Changing a nanobody against a LexA family protein

The nanobody covers a patch of strands, loops and a short helical stretch on a LexA family protein from Gammaproteobacteria, where hydrophobic side chains lie beside polar and charged ones. Nothing is measured in a lab: structures and outcomes alike come from a model's prediction of the interface.

Target sequence: RTRPSTSCVRAAGLSMINAGINDGAILVVDRSLTARHGSIVVALVDGEFTVKILHTYPELLLMPSNPAYKPIRVNPESLEIWGVVTFALNQFSHVHAR

Starting nanobody, the initial lead: EVQLVESGGGLVQAGDSLRLSCTASGRTRGLAIAAWFRQAPGKEREFVSVIRLDDGSTDYADSVRGRFSISADSAKNTVYLQMNSLKPEDTAVYYCAVNKFDPGPNSRPSRMYRHWGQGTQVTVSS

Predicted structure:
């Protein structure tokens, strides 16, 4: 796969911490992949972007990977899948100034 | 936005065949599934068939299994429904629907589809 469909975005918040996505992580997103049940997606819902796990059954939900957060019930009319997350890059060290 | 245009409907006799086409235009990148639904007068819209565009796998309502065949031509952004051995009970407006995610086992409910065509009439006389 060599198509130029890959983009990077920055995650915000803690809703995906148990999927290994820290606050501020760089997400590698493939916009050509099919999102399906269990995909970690960047989705647009009612004009707002979010990073969640797509669940398509028994009902359509955007699921956090953090028990402190609640699932988001969505309608297909208001859900746009922007892309599928393939990698997360967490920063653990500061780069100091000279 | 995705625009869908169905064609190929008409009036036929029982036992005949018809082939419906659904052509997608606009922002068609990332289409994951395509489905056909139908609605007879006074009835709810019902699932007919679905195809997964990545691997070509299909599913059919029991009432059409063995008689109808769904297929896709990705080069033309077109999905087809070949309808054989048509019965008067198949009379309906047929709608094409698509999504940019694959709902998996939850592909039959019409509420799971974001983009719809305007429909094409199929009438089967005895």
């Amino acid at each position: 796969r060599t198509r130029p469909s890959t983009s990077c975005v920055r995650a915000a918040g803690l809703s995906m911490i148990n999927a290994g996505i820290n606050d501020g992580a760089i997400l590698v997103v493939d916009r050509s992949l099919t999102a399906r049940h269990g995909s970690i997606v960047v989705a647009l819902v009612d004009g707002e972007f979010t990073v969640k796990i797509l669940h398509t059954y028994p009902e359509l939900l955007l699921m956090p990977s953090n028990p402190a957060y609640k699932p988001i019930r969505v309608n297909p009319e208001s859900l746009e899948i922007w892309g599928v997350v393939t990698f997360a890059l967490n920063q653990f060290s500061h780069v100091h100034a000279r | 936005e995705v625009q869908l245009v169905e064609s190929g409907g008409g009036l036929v006799q029982a036992g005949d065949s018809l082939r419906l086409s659904c052509t997608a235009s606009g922002r068609t990148r990332g289409l994951a599934i395509a489905a056909w639904f139908r609605q007879a007068p006074g009835k709810e819209r019902e699932f007919v068939s679905v195809i997964r565009l990545d691997d070509g796998s299909t599913d059919y309502a029991d009432s059409v299994r063995g008689r109808f065949s769904i297929s896709a031509d990705s080069a033309k952004n077109t999905v087809y429904l070949q309808m054989n051995s048509l019965k008067p009970e198949d009379t309906a407006v047929y709608y094409c629907a698509v999504n940019k995610f694959d709902p998996g086992p939850n592909s039959r409910p019409s509420r799971m589809y974001r983009h719809w065509g305007q429909g094409t009439q199929v009438t089967v006389s005895s």

Numbering runs sequentially along each chain. Every change is in the nanobody, whose binding loops are called CDRs.

1. What does D102P do in CDR3? Predicted binding is far weaker. Asp102 makes a backbone-to-backbone hydrogen bond with target Ala35 and a salt bridge with target Arg36. Proline has neither an amide hydrogen nor a charge, which may be why the model cannot place this design reliably.

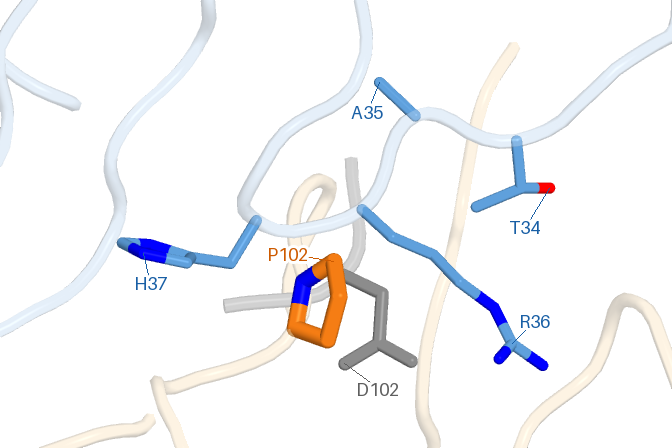
D102P near target Thr34, Ala35, Arg36 and His37, with the old side chain gray, the new one orange and target residues blue. Only one of the repeated predictions is pictured each time, with dashes for its possible hydrogen bonds; the discussion ignores those that don't recur across predictions.

2. How does A32S/F101I/P105Y, spanning CDR1 and CDR3, fare? It scores far below the current lead. Ala32 grazes target Thr34, Pro105 rests on target Tyr57, and Phe101 lies against a largely hydrophobic target patch: Ala35, Leu54, Thr56, Leu60, Leu79 and Ile81. The new complex is too uncertain to assign blame.

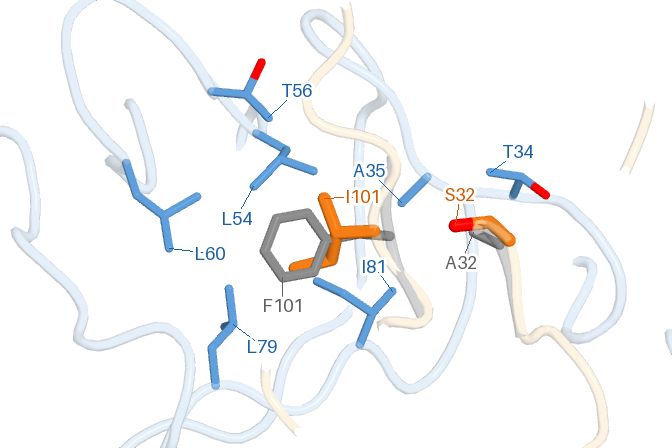
F101I and A32S with target Thr34, Ala35, Leu54, Thr56, Leu60, Leu79 and Ile81.

3. What follows from R114K in CDR3? Predicted binding is stronger, and this becomes the current lead. Arg114 packs against target Glu77 and hydrogen-bonds to its backbone. Lys114 lies along both Pro76 and Glu77 of the target and bonds to its Leu79 backbone instead. The slimmer tip probably fits better while keeping the positive charge.

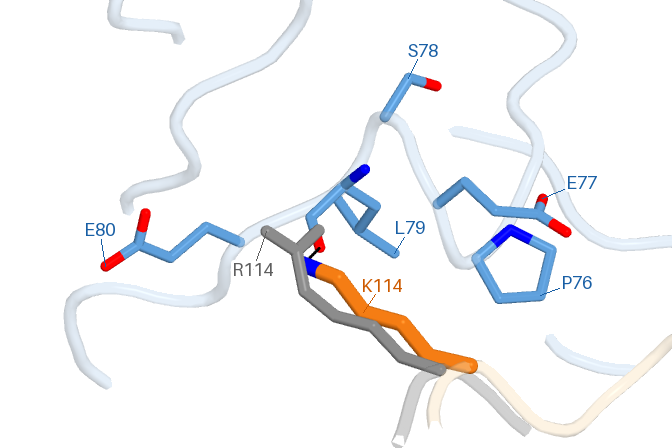
R114K beside target Pro76, Glu77, Ser78, Leu79 and Glu80.

4. Does R111S in CDR3 matter? It scores about level with the current lead and is not kept. Arginine and serine both just brush target Pro76, so the long charged side chain seems to add little.

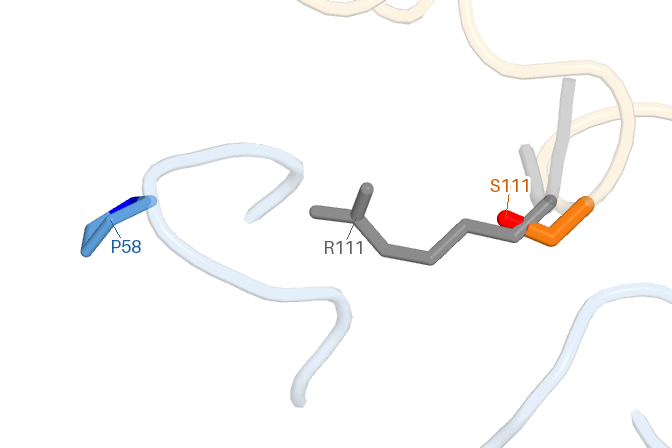
R111S with target Pro58.

5. What about F101M in CDR3? By the model, this design is far less likely to bind. Phe101 packs against target Ala35, Leu54, Thr56 and Leu60 in the current lead, while methionine yields no dependable placement. A flexible chain, though hydrophobic, may not replace a broad, rigid ring.

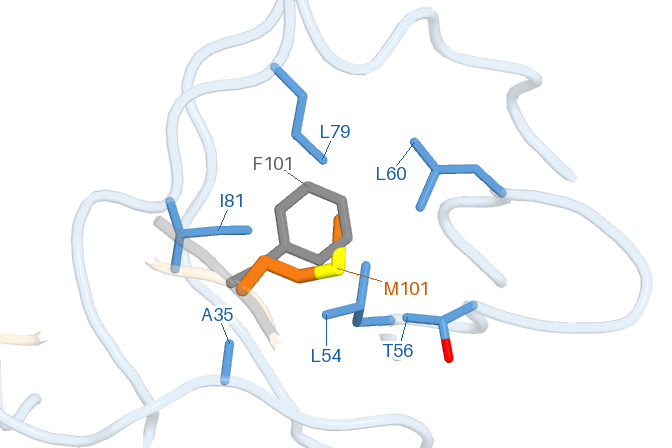
F101M amid target Ala35, Leu54, Thr56, Leu60, Leu79 and Ile81.

6. Where does A32G/D54G/D102W, with a change in each CDR, land? It scores far below the current lead, and its position on the target is uncertain. Ala32 only skims target Thr34, but Asp54 and Asp102 both pair with target Arg36. Removing both acids is a plausible cause, though no change is isolated.

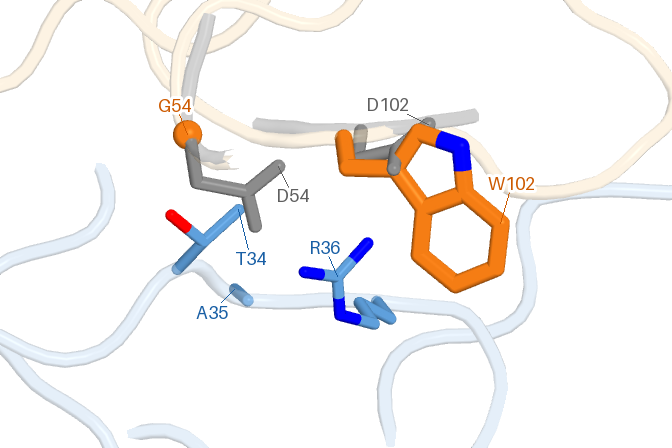
D102W and D54G, laid onto the earlier design's pose, with target Thr34, Ala35 and Arg36.

7. What happens with D54P in CDR2? Predicted binding is weaker. Asp54 forms a salt bridge with target Arg36, whereas Pro54 only grazes target Thr34. The missing charge pair is the likely cost.

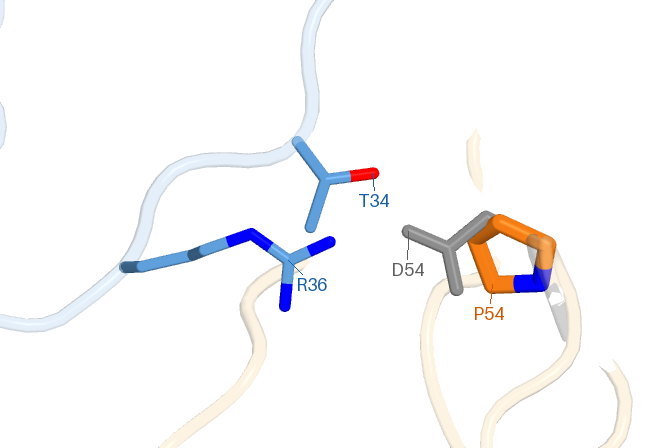
D54P near target Thr34 and Arg36.

8. How does K100H/P109I/R111S in CDR3 compare? It scores above the current lead and replaces it. Lys100 has no stable target contact, while His100 lightly touches target Ala35 and Ile81. Position 109 has none before or after, and position 111 still skims target Pro76. In CDR1, Arg27 gains a hydrogen bond to the target's Ile81 backbone, despite nearing the like charge of target Arg31. R111S alone is neutral, which points toward the other changes without separating them.

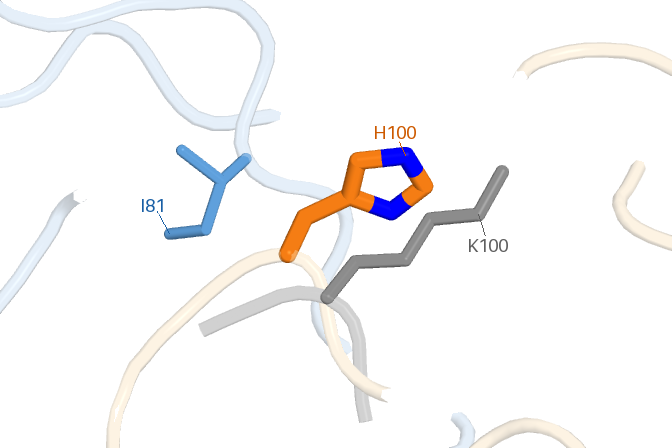
K100H beside target Ile81.

9. What does K114W bring to CDR3? The design is far less likely to bind, by the model, which finds no convincing arrangement for it. Lys114 lies along target Pro76 and Glu77 and bonds to the target's Leu79 backbone. A bulky, uncharged ring probably cannot reach in as lysine or arginine does.

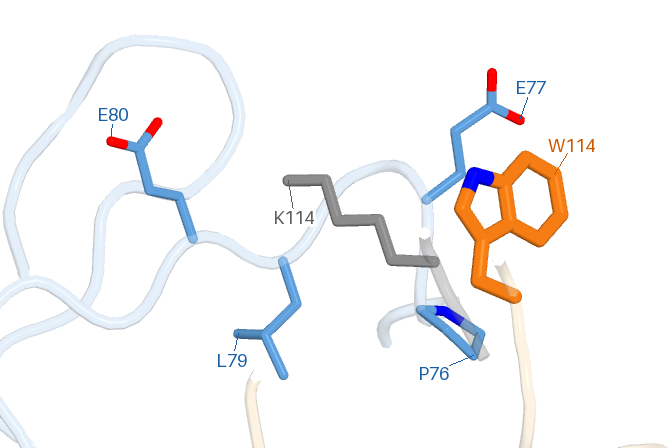
K114W with target Pro76, Glu77, Leu79 and Glu80.

10. And D102E/P105I/N106Y, all in CDR3? Predicted binding is far weaker. In the current lead, Asp102 bonds backbone-to-backbone with target Ala35, Pro105 rests on target Tyr57, and Asn106 hydrogen-bonds to the target's Thr56 backbone. Larger side chains may disturb this stretch, but the new complex is too doubtful to show which matters.

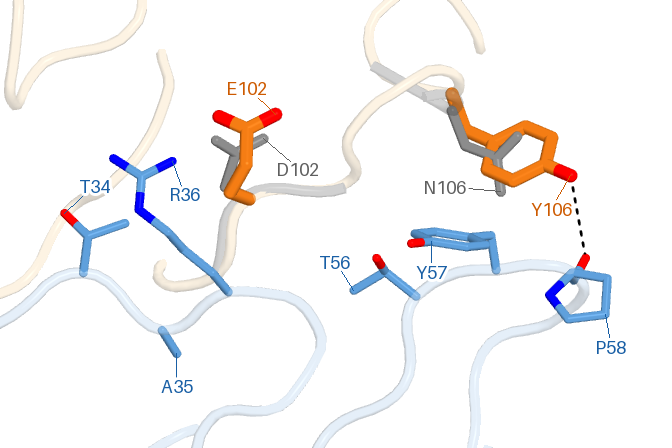
D102E and N106Y with target Thr34, Ala35, Arg36, Thr56, Tyr57 and Pro58.

11. What is the effect of D102T in CDR3? It scores below the current lead. Thr102 keeps the backbone bond to target Ala35 and packs against target Arg36. His100 also bonds to that alanine and Arg27 meets target Trp82, but Phe101 leaves target Ile81 and Arg29 leaves target Arg31. Keeping the backbone bond may explain why threonine costs less than proline; aspartate's charge probably still suits the nearby arginine.

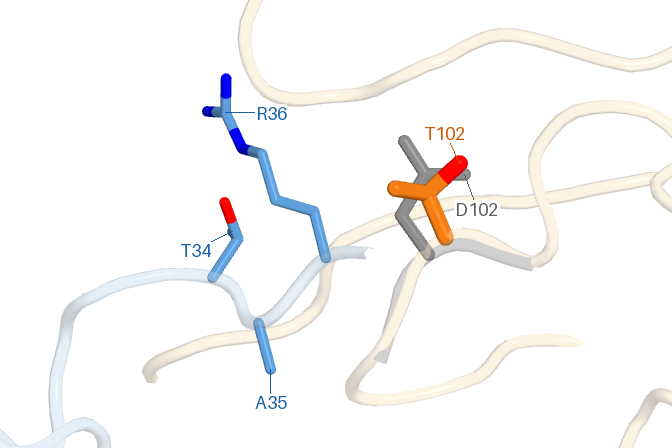
D102T near target Thr34, Ala35 and Arg36.

12. How does F101I do alone in CDR3? Predicted binding is far weaker, with no trustworthy placement. Phe101 spans the target patch from Ala35 to Leu79 and Ile81, which short, branched isoleucine probably cannot cover. This change could by itself account for design 2.

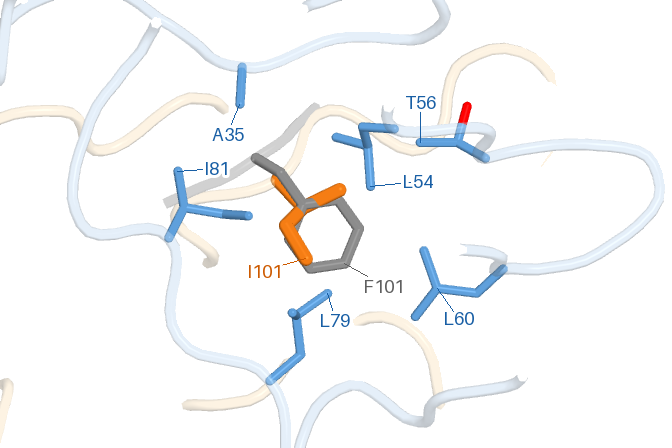
F101I amid target Ala35, Leu54, Thr56, Leu60, Leu79 and Ile81.

13. What comes of D54E in CDR2? Predicted binding is essentially unchanged, so Asp54 stays. Glu54 preserves the salt bridge to target Arg36 and adds a hydrogen bond to target Thr34. His100 gains a backbone bond to target Ala35, while Arg29 and Lys114 lose packing on target Arg31 and Glu77, respectively. Either acid appears to serve.

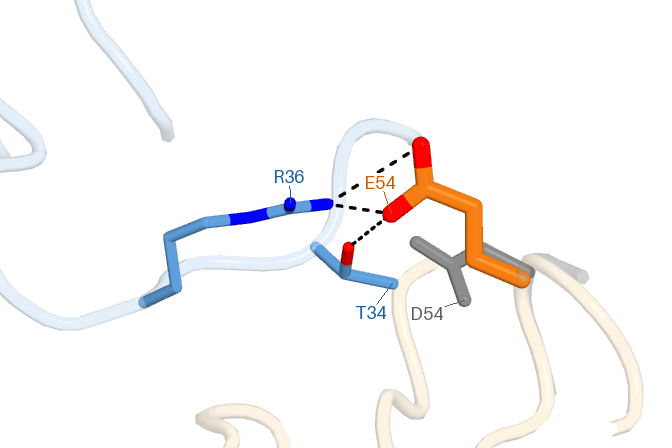
D54E with target Thr34 and Arg36.

14. How about D54T at the same site? The model rates it less likely to bind. Thr54 packs against target Thr34 but gives up the salt bridge to target Arg36. Other contacts shift both ways, including a new Lys114 bond to the target's Pro76 backbone. Alongside proline and glutamate, this suggests that the negative charge is what counts.

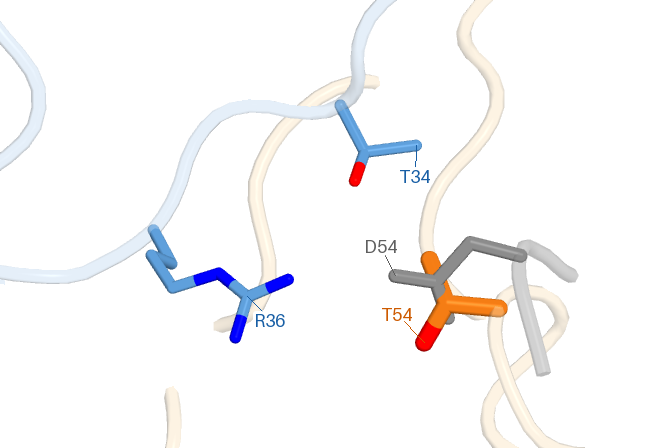
D54T with target Thr34 and Arg36.

15. What does N106G do in CDR3? It scores far below the current lead. Asn106 hydrogen-bonds to the target's Thr56 backbone, whereas glycine holds no lasting contact. Arg52 also comes close to the like-charged target Arg36, and Arg29 slips off target Arg31. The amide probably anchors a loop that glycine leaves too loose.

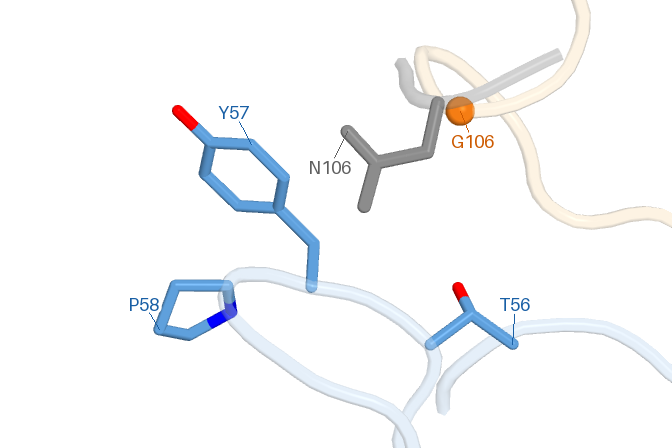
N106G near target Thr56, Tyr57 and Pro58.

16. How does S111L in CDR3 turn out? Predicted binding is weaker. Leucine, like serine, only brushes target Pro76, so the contacts do not explain the drop.

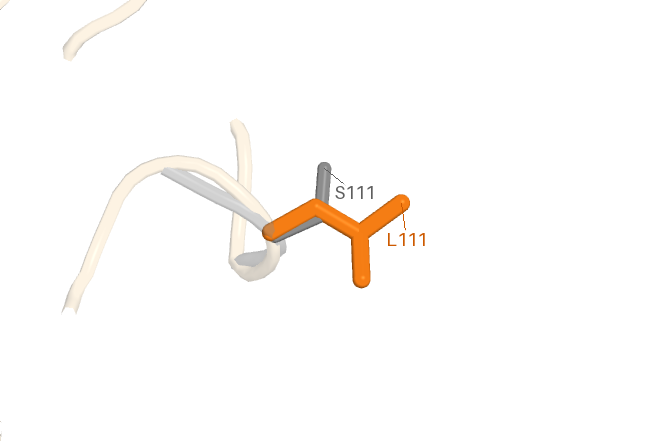
S111L, with no target residue close enough to be drawn.

17. What does A32G do alone in CDR1? By the model it is more likely to bind, and it becomes the current lead. Ala32 packs against target Thr34; without the methyl group, the backbones of both Gly32 and Gly30 hydrogen-bond to that threonine. Arg27 gains packing on target Trp82 and His100 a backbone bond to target Ala35, while Arg29 and Lys114 lose packing on target Arg31 and Glu77. Those shifts also occur in lower-scoring design 14, so the bonds to Thr34 are the likelier benefit.

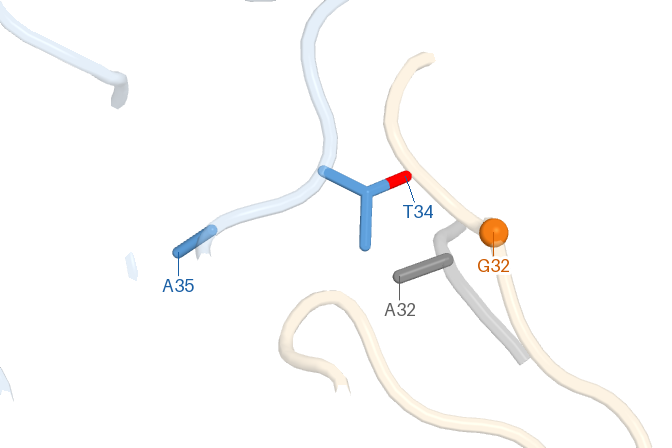
A32G beside target Thr34 and Ala35.

The best design carries A32G/K100H/P109I/R111S/R114K and scores far above the start, with a confidently predicted interface.

Its sequence: EVQLVESGGGLVQAGDSLRLSCTASGRTRGLGIAAWFRQAPGKEREFVSVIRLDDGSTDYADSVRGRFSISADSAKNTVYLQMNSLKPEDTAVYYCAVNHFDPGPNSRISSMYKHWGQGTQVTVSS

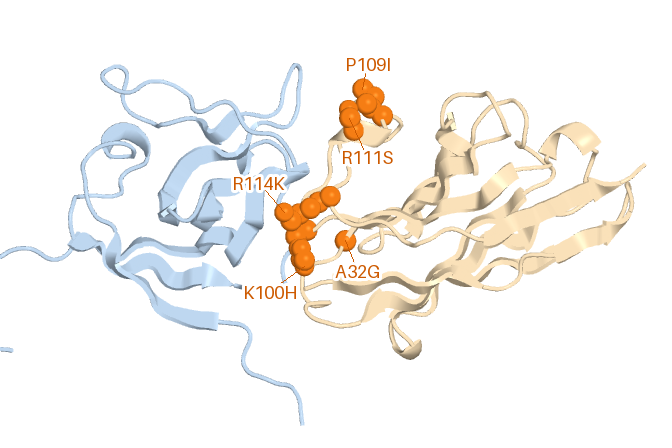
The whole final complex, target pale blue and nanobody pale orange, with side chains that differ from the start as orange spheres.

Against this target, the predictions favor a CDR3 that lays the aromatic ring of Phe101 on the target's hydrophobic patch around Leu54, Leu60, Leu79 and Ile81. They favor Asp102 bonded through its backbone to target Ala35, the Asn106 amide reaching the target's Thr56 backbone, and a slender, positive Lys114 at the target backbone around Pro76, Glu77 and Leu79. Outside CDR3, they prefer an acid at position 54 facing target Arg36, and glycine at 32 so that the loop's backbone can meet target Thr34. His100 and Ile109 are supported only as part of a combination.

The changes the predictions disfavor are methionine or isoleucine at 101, proline or threonine at 54 or 102, glycine at 106, leucine at 111 and tryptophan at 114.